Client: The target is ribosomal protein S8 from Thalassiosirales, and the site is a surface where helices, strands and loops meet.

Target sequence: MKNTIWNIATDLRNSQTSRRNFIFQPKTKLIVAFLNILWDEGFILGYKIYDSDPNLLKIFLKYKNGKPAMGSLKLISKPSHQIYYSASHLWKLDTKKSLIILTTHKGLMTIHECKQTHTGGKPLFIIK

Starting 64-residue minibinder: QPPDEAVDVAKDGTIYFTDANGRRQALPKNASEEELLRKAEEFAPARRESLEDAIRFFRLLLEQ

Computed backbone of the complex, before any changes:
């Protein structure tokens, strides 16, 4: 479980560099929540449950003009160094050219969702 | 429980998805091109995707 976020971040980064059309990841609530955010933001083409193994997801990567639709993806939070931001502190962050995804008690949320629902959390990913 | 926003492809090749109204929709593997385009039109708004991306995704799913 703890390695799943590191694994998908690494796999996405490597696979986009190699221009792969799809990757596989385990079907977990955390991975699904992350993929739904990426899909809604237009960073992936979509995903499905894999025909041969219902515990796997097949994720279709998205490219625009020969470049990945998703920019750089960086994992922010480490188990030993996690910083909580209150909803009010999130409003002070400059997010004009980046998307921050946070872990919250409600699950994974974008910083925009956190602001709208007055929910604080710990930053997990930044996508530029 | 399957994710609400995921598509699901049955063993017979039928694609299932949820449209913008929350209804489960189906696209059979042997559906006509016209039905594929119509279903992509129902799918694209649910994901806030362009129609082109929705069509491309459905065609990739059917190639599997």
């Amino acid at each position: 479980m703890k390695n799943t976020i590191w694994n998908i971040a690494t796999d996405l980064r490597n696979s986009q560099t190699s221009r792969r059309n799809f990757i596989f990841q385990p079907k977990t609530k955390l991975i699904v929540a992350f993929l739904n955010i990426l899909w809604d933001e237009g960073f992936i083409l979509g995903y499905k449950i894999y025909d041969s193994d219902p515990n796997l997801l097949k994720i279709f990567l998205k490219y625009k003009n020969g470049k990945p639709a998703m920019g750089s993806l960086k994992l922010i939070s480490k188990p030993s160094h996690q910083i909580y931001y209150s909803a009010s502190h999130l409003w002070k962050l400059d997010t004009k050219k980046s998307l921050i995804i946070l872990t919250t008690h409600k699950g994974l949320m974008t910083i925009h969702e956190c602001k709208q629902t007055h929910t604080g959390g710990k930053p997990l990913f930044i996508i530029k | 429980q399957p994710p609400d926003e995921a598509v699901d492809v049955a063993k017979d090749g039928t694609i299932y998805f949820t449209d913008a109204n929350g209804r489960r929709q189906a696209l059979p593997k042997n559906a006509s091109e016209e039905e594929l385009l119509r279903k992509a039109e129902e799918f694209a708004p649910a994901r806030r995707e362009s129609l082109e991306d929705a069509i491309r995704f459905f065609r990739l799913l059917l190639e599997q």

Consultant: Nothing here comes from an assay; structures and binding effects alike are computed predictions.

Client: The first trial is R47Y, in the binder's first helix. The starting design has no reliable placement, so Arg47's contacts are unknown. Does the binder attach better?

Consultant: No, it is predicted to attach less well. It still has no clear placement, so contacts cannot explain why.

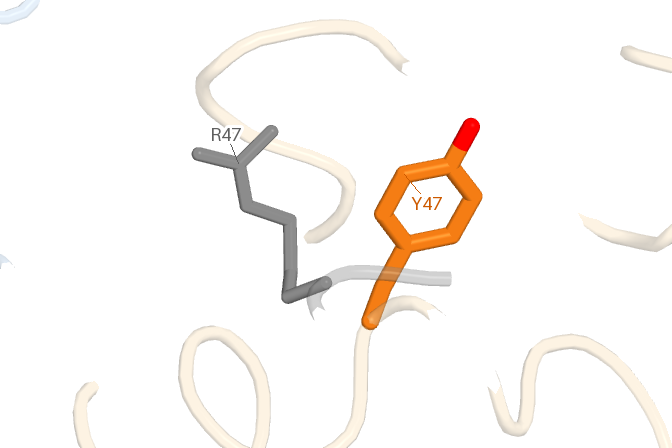
R47Y, with the old binder overlaid on the new pose: old side chain gray, new orange, and no target residue (blue in close-ups) near enough to draw. Each close-up shows one of several predicted models, with close polar atoms joined by dashes; the description keeps to bonds found in a majority of the models.

Client: Does A6P, at a loop alanine whose contacts are also unknown, disrupt association?

Consultant: No, predicted association improves, making this the running best. The binder now settles with Pro6 against target Trp39 and Tyr47. Proline probably stiffens the loop while offering those aromatics a nonpolar ring.

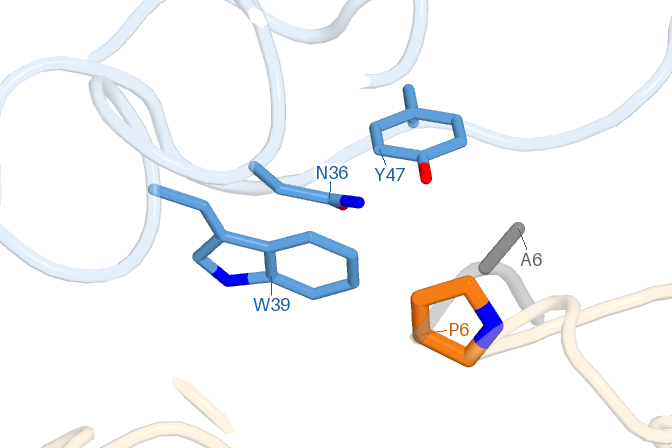
A6P with target Asn36, Trp39 and Tyr47.

Client: Binder Leu61, in the second helix, rests on target Lys48 and Phe60. What does L61Y do to affinity?

Consultant: It lowers predicted affinity, and the binder's placement becomes uncertain. Tyrosine may be too bulky here.

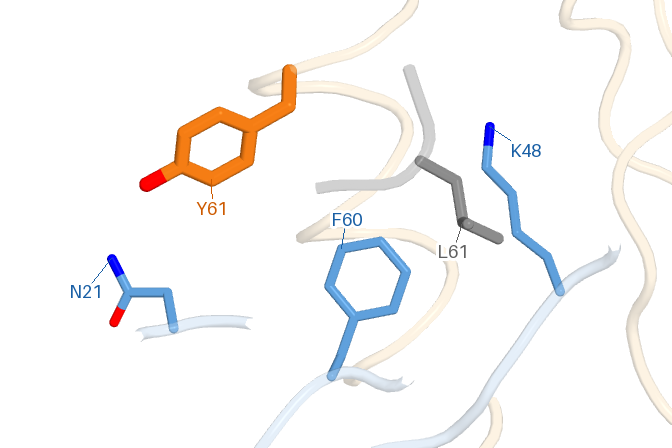
L61Y overlaid on the earlier pose, with target Asn21, Lys48 and Phe60.

Client: Next is R47Y+R48Q+F57L+Q64V. Binder Arg47 touches target Asn36 and Trp39 and, like its loop neighbor Arg48, salt-bridges target Asp40. Second-helix Phe57 covers target Trp39, Leu45, Gly46, Tyr47 and Phe60, and terminal Gln64 hydrogen-bonds to target Lys58. Should this bind worse than the running best?

Consultant: Yes, far worse by prediction, with no dependable docking. Losing salt bridges and an aromatic ring could both hurt, but no change is isolated.

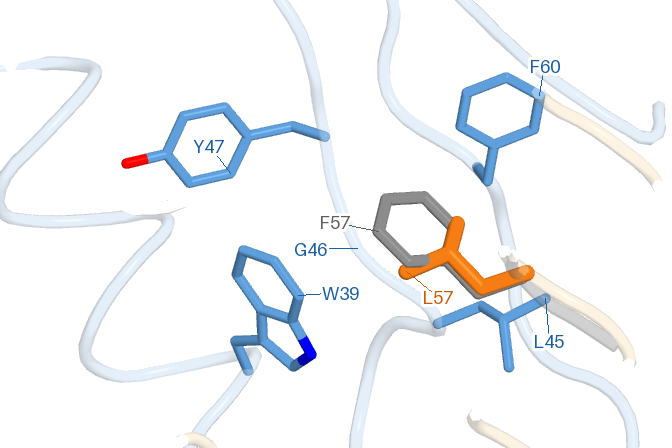
F57L overlaid on the earlier pose, with target Trp39, Leu45, Gly46, Tyr47 and Phe60.

Client: Binder Asp4, in a loop, makes no lasting contact. Is attachment better after D4N?

Consultant: Yes, modelled attachment improves, and the change stays. Asn4 only grazes target Tyr47, while binder Arg48 gains a salt bridge to target Glu41. Shedding negative charge may suit this partly acidic site.

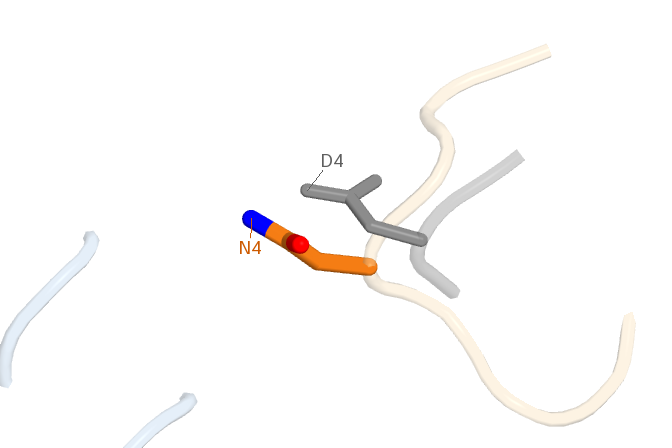
D4N, with no target residue near enough to draw.

Client: Binder Phe43, in the first helix, and loop Glu49 both touch target Trp39, the glutamate also hydrogen-bonding to it. Second-helix Arg56 meets target Leu45, and Leu61 meets target Lys48 and Phe60. Does F43L+E49R+R56Q+L61I disrupt association?

Consultant: No, association is predicted to strengthen, and all four carry forward. Arg49 hydrogen-bonds to the backbone of target Trp39 and Asp40 and lies against Trp39 and Gly42, although near the target's positive Lys62. The other three keep their partners. Binder Pro6 shifts from target Trp39 to Ile49, binder Val7 gains target Lys48 and a backbone hydrogen bond with Ile49, and binder Glu5 loses its salt bridge to target Lys27. Arg49 plausibly helps, but this trial cannot assign credit.

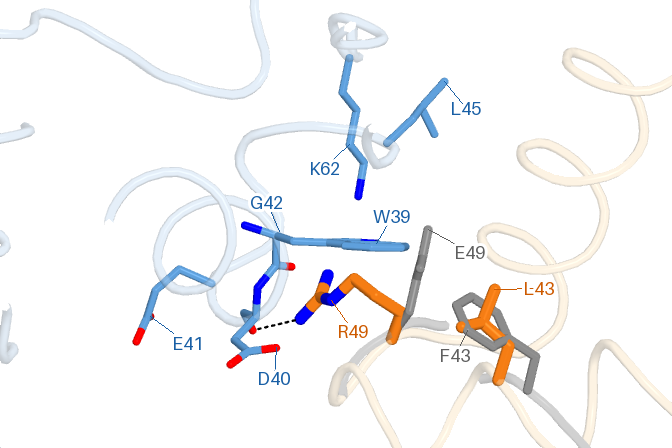
E49R and F43L with target Trp39, Asp40, Gly42 and Lys62.

Client: Binder Pro6 touches target Tyr47 and Ile49, and strand residue Asp8 also meets Ile49. Binder Arg48 pairs with target Glu41, while Arg49 holds the target backbone. What does P6I+D8L+R48K+R49D do to affinity?

Consultant: Predicted affinity falls sharply, and no clear binding arrangement remains. Aspartate near target Asp40 and Glu41 may be repelled, though any of the four changes could contribute.

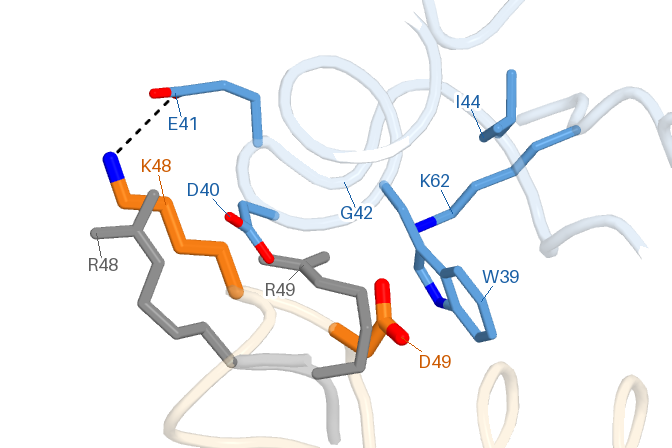
R49D and R48K with target Trp39, Asp40, Glu41 and Lys62.

Client: Should F57L alone, replacing the ring that spans target Trp39, Leu45, Gly46, Tyr47 and Phe60, bind worse than the running best?

Consultant: Yes, it is expected to bind far worse. Leucine keeps those partners except Tyr47. Binder Asn4 gains target Asn36, but Arg47 stops packing there, and binder Arg49 loses its hydrogen bond to target Trp39. A broad, flat ring probably fills this patch better.

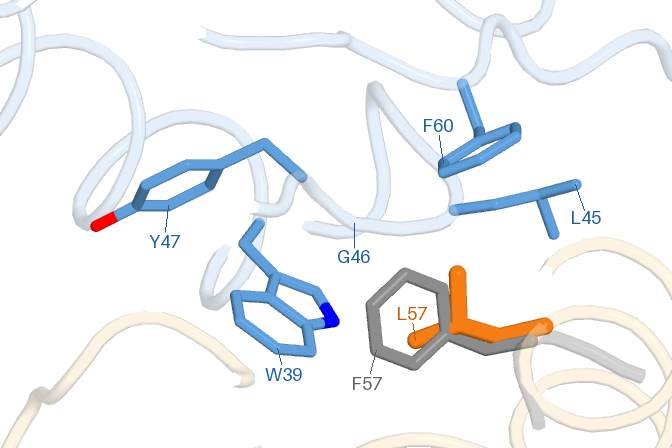
F57L with target Trp39, Leu45, Gly46, Tyr47 and Phe60.

Client: Does the binder attach better after P6K, replacing the proline against target Tyr47 and Ile49?

Consultant: No, predicted attachment is much poorer, with no settled position. Flexible, charged lysine probably supplies neither proline's rigidity nor its compact nonpolar surface.

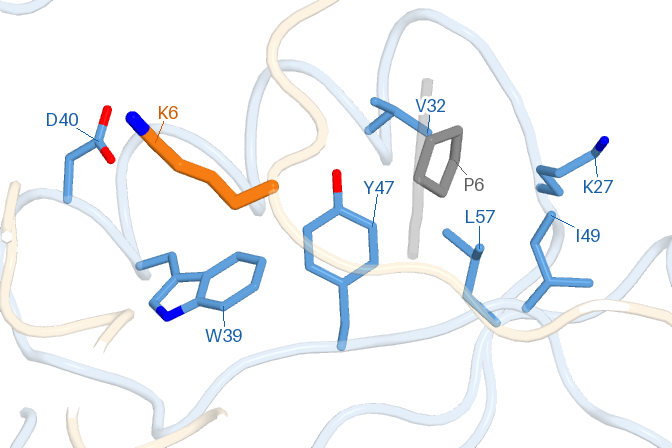
P6K overlaid on the earlier pose, with target Lys27, Trp39, Tyr47 and Ile49.

Client: Binder Arg49 holds the target backbone, Gln56 touches target Leu45, second-helix Leu60 touches target Leu45 and Phe60, and Ile61 meets target Lys48 and Phe60. Does R49M+Q56R+L60R+I61L disrupt association?

Consultant: Yes, modelled association weakens. Met49 touches only target Trp39, and Arg60 only target Phe60, while positions 56 and 61 keep their partners. Binder Val7 and Asp8 lose their hold on the target strand. Methionine's inability to replace arginine's hydrogen bonds is one possible cause.

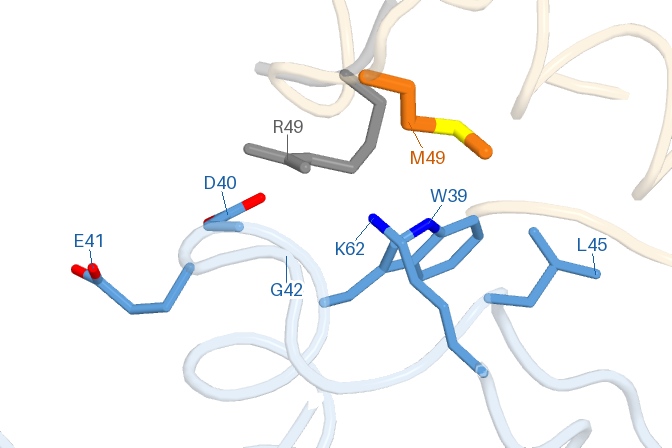
R49M with target Trp39, Asp40, Gly42 and Lys62.

Client: What does P6Y+F57H do to affinity? The proline meets target Tyr47 and Ile49, and the phenylalanine covers the target's aromatic patch.

Consultant: Computed affinity drops steeply, leaving no trustworthy pose. Tyrosine may loosen the loop, and histidine may be too small and polar for the patch, but their effects are inseparable here.

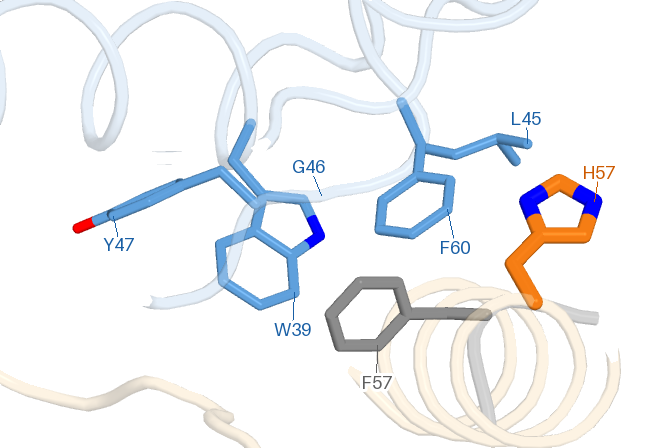
F57H overlaid on the earlier pose, with target Trp39, Leu45, Tyr47 and Phe60.

Client: Binder Glu42, in the first helix, has no stable target contact. Should E42L bind worse than the running best?

Consultant: No, it is predicted to bind better and is kept. Leucine has no stable contact either, so contacts don't explain the gain. It might steady the helix or help by removing negative charge.

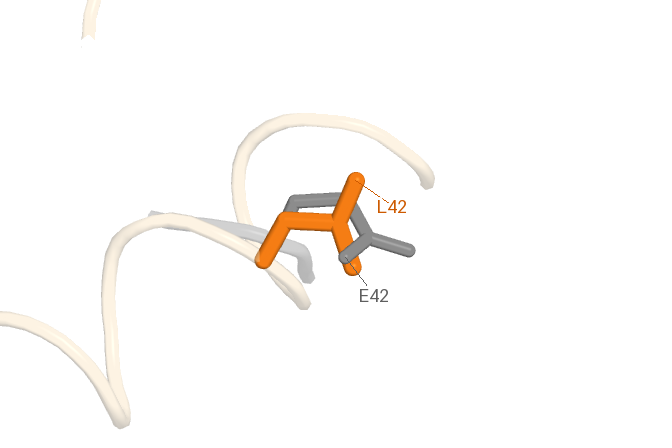
E42L, with no target residue near enough to draw.

Client: Binder Ser50, in a loop, has no regular partner, and Ile61 touches target Lys48 and Phe60. Is attachment better after S50P+I61L?

Consultant: Yes, predicted attachment improves, giving a new running best. Pro50 has no regular partner either, Leu61 keeps the same ones, and binder Arg49 adds packing against target Asp40. Proline may brace the loop, though restoring leucine could also matter.

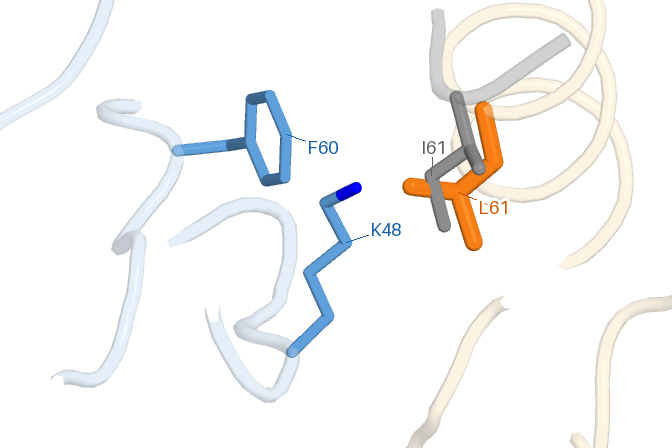
I61L with target Lys48 and Phe60.

Client: Binder Ala46, in the first helix, brushes target Asp40. Binder Arg49 bonds to that residue's backbone, Gln56 meets target Leu45, and Phe57 covers the aromatic patch. Does A46L+R49K+Q56E+F57L disrupt association?

Consultant: Yes, severely in the prediction, with no reliable placement. F57L is harmful alone in an earlier design, so it probably contributes.

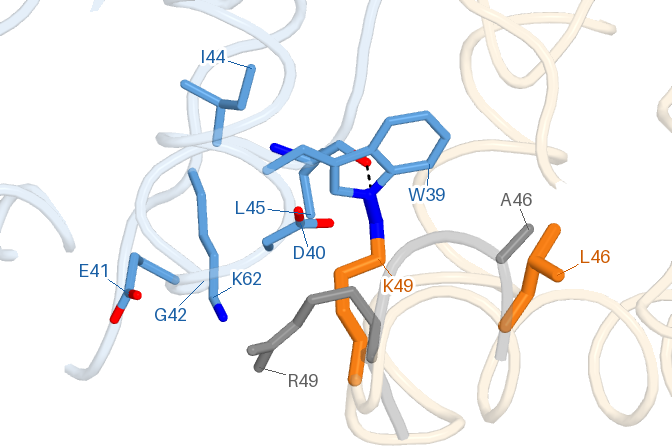
R49K and A46L with target Trp39, Asp40, Glu41 and Gly42.

Client: In the binder's loops, Pro6 now touches target Tyr47, Ile49 and Leu57, and Val7 meets target Trp39, Lys48 and Ile49. Binder Arg49 contacts target Trp39, Asp40 and Gly42, while Pro50 has no steady partner. What does P6A+V7I+R49M+P50S do to affinity?

Consultant: It greatly lowers predicted affinity. Ala6 contacts only target Tyr47, Ile7 and Met49 only target Trp39, and Ser50 nothing consistently. Binder Asp8, Leu43 and Arg47 lose packing, although Asp53 and Phe57 gain target Leu45. Removing both prolines may loosen the loops, but the blame cannot be divided.

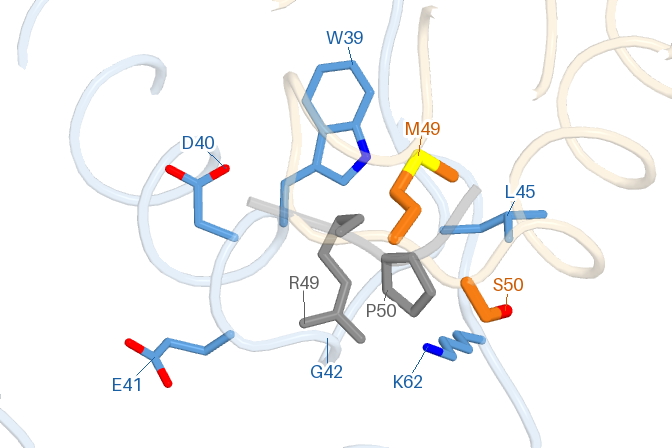
R49M and P50S with target Trp39, Asp40, Gly42 and Leu45.

Client: Binder Arg47 hydrogen-bonds to target Asn36, leans on Trp39 and salt-bridges Asp40. Binder Phe57 covers target Trp39, Gly46, Tyr47 and Phe60. Should R47S+F57M bind worse than the running best?

Consultant: Yes, predicted binding is far worse, without a definite docking position. Serine is short and uncharged, and methionine has no ring; either loss could be responsible.

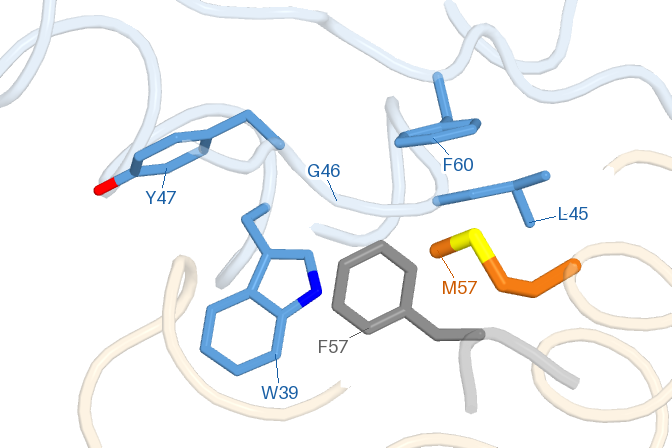
F57M with target Trp39, Leu45, Gly46, Tyr47 and Phe60.

Client: Does the binder attach better with R49K alone? The arginine lies against target Trp39, Asp40 and Gly42 and hydrogen-bonds to Asp40's backbone.

Consultant: No, it is modelled to attach far less well and has no convincing placement. Positive charge seems insufficient; arginine's flat, hydrogen-bond-donating guanidinium group probably matters.

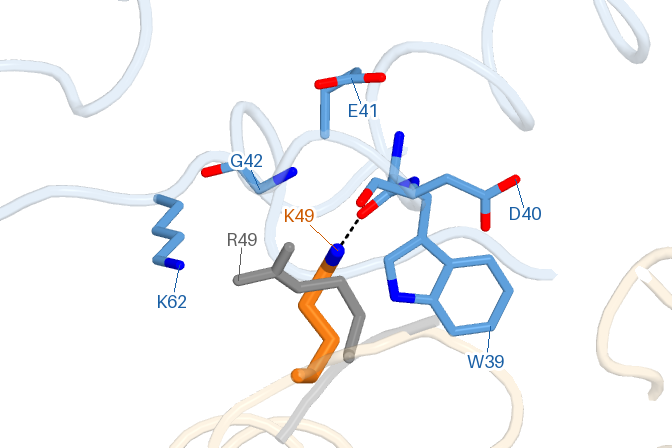
R49K with target Trp39, Asp40, Glu41, Gly42 and Lys62.

Client: Does A46H, at the alanine that just reaches target Asp40, disrupt association?

Consultant: Yes, predicted association suffers greatly. His46 makes no lasting contact, and binder Arg49 loses its hydrogen bond to target Asp40, although binder Asp53 and Phe57 gain target Leu45. The larger side chain may nudge the binder out of position.

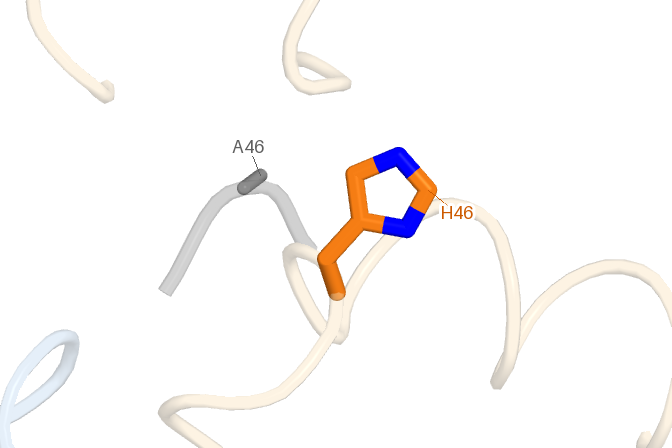
A46H, with the old binder overlaid on the new pose and no target residue near enough to draw.

Client: What does R49E do to affinity, replacing the arginine on target Trp39, Asp40 and Gly42?

Consultant: Computed affinity falls a long way. Glu49 only hydrogen-bonds to target Trp39, and binder Arg47 loses its hydrogen bond to target Asn36. Glutamate cannot donate to a backbone carbonyl, which, together with the lysine result, suggests a specific preference for arginine.

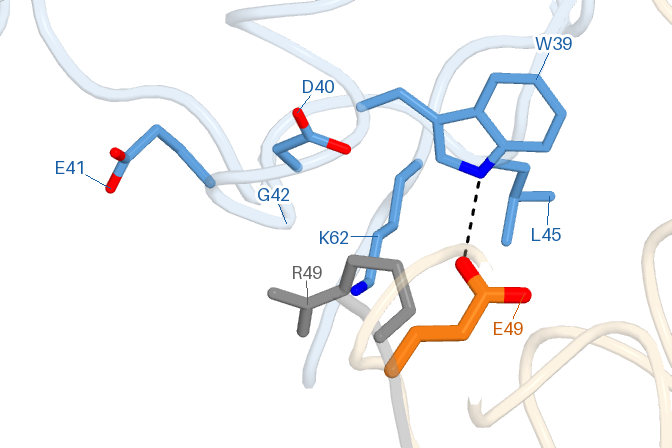
R49E with target Trp39, Asp40, Glu41, Gly42 and Lys62.

Client: Which design is best overall?

Consultant: The one carrying D4N+A6P+E42L+F43L+E49R+S50P+R56Q, with Leu61 restored. It is predicted to bind far better than the start, through a confidently modelled interface.

Its sequence: QPPNEPVDVAKDGTIYFTDANGRRQALPKNASEEELLRKAELLAPARRRPLEDAIQFFRLLLEQ

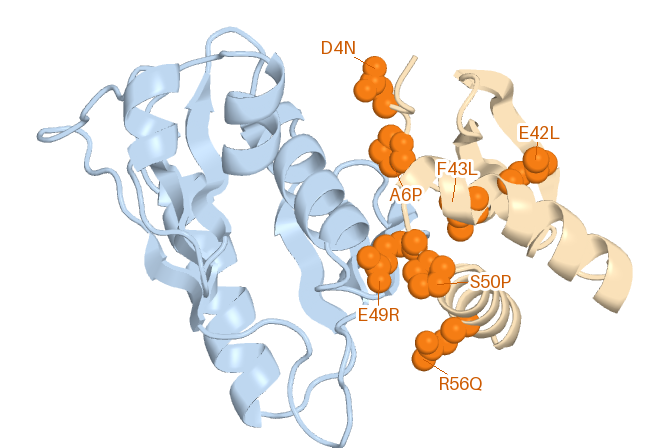
The final complex, with the target pale blue, the binder pale orange and side chains that differ from the start as orange spheres.

Client: What does this target want from a binder?

Consultant: The predictions favor nonpolar cover for target Trp39, Tyr47 and Phe60, centered on an aromatic Phe57 in the binder. Around it, binder Leu43 meets target Trp39, while Leu60 and Leu61 meet target Phe60. Along the target strand they favor a compact, rigid Pro6, with binder Val7 pairing its backbone with target Ile49.

At the polar edge, they favor binder Arg49 reaching the backbone of target Asp40. Binder Arg47 engages target Asn36 and Asp40, and binder Asp53 salt-bridges target Lys62, though no trial changes position 53. Designs with Asn4, Leu42 and Pro50 also fare better despite little direct contact, with Pro50's own share uncertain.

The single changes argue against leucine at binder position 57, lysine or alanine at 6, lysine or glutamate at 49, histidine at 46, and tyrosine at 47 or 61. Even swaps that preserve charge or hydrophobicity can cost much predicted affinity, so side-chain shape appears to matter as well.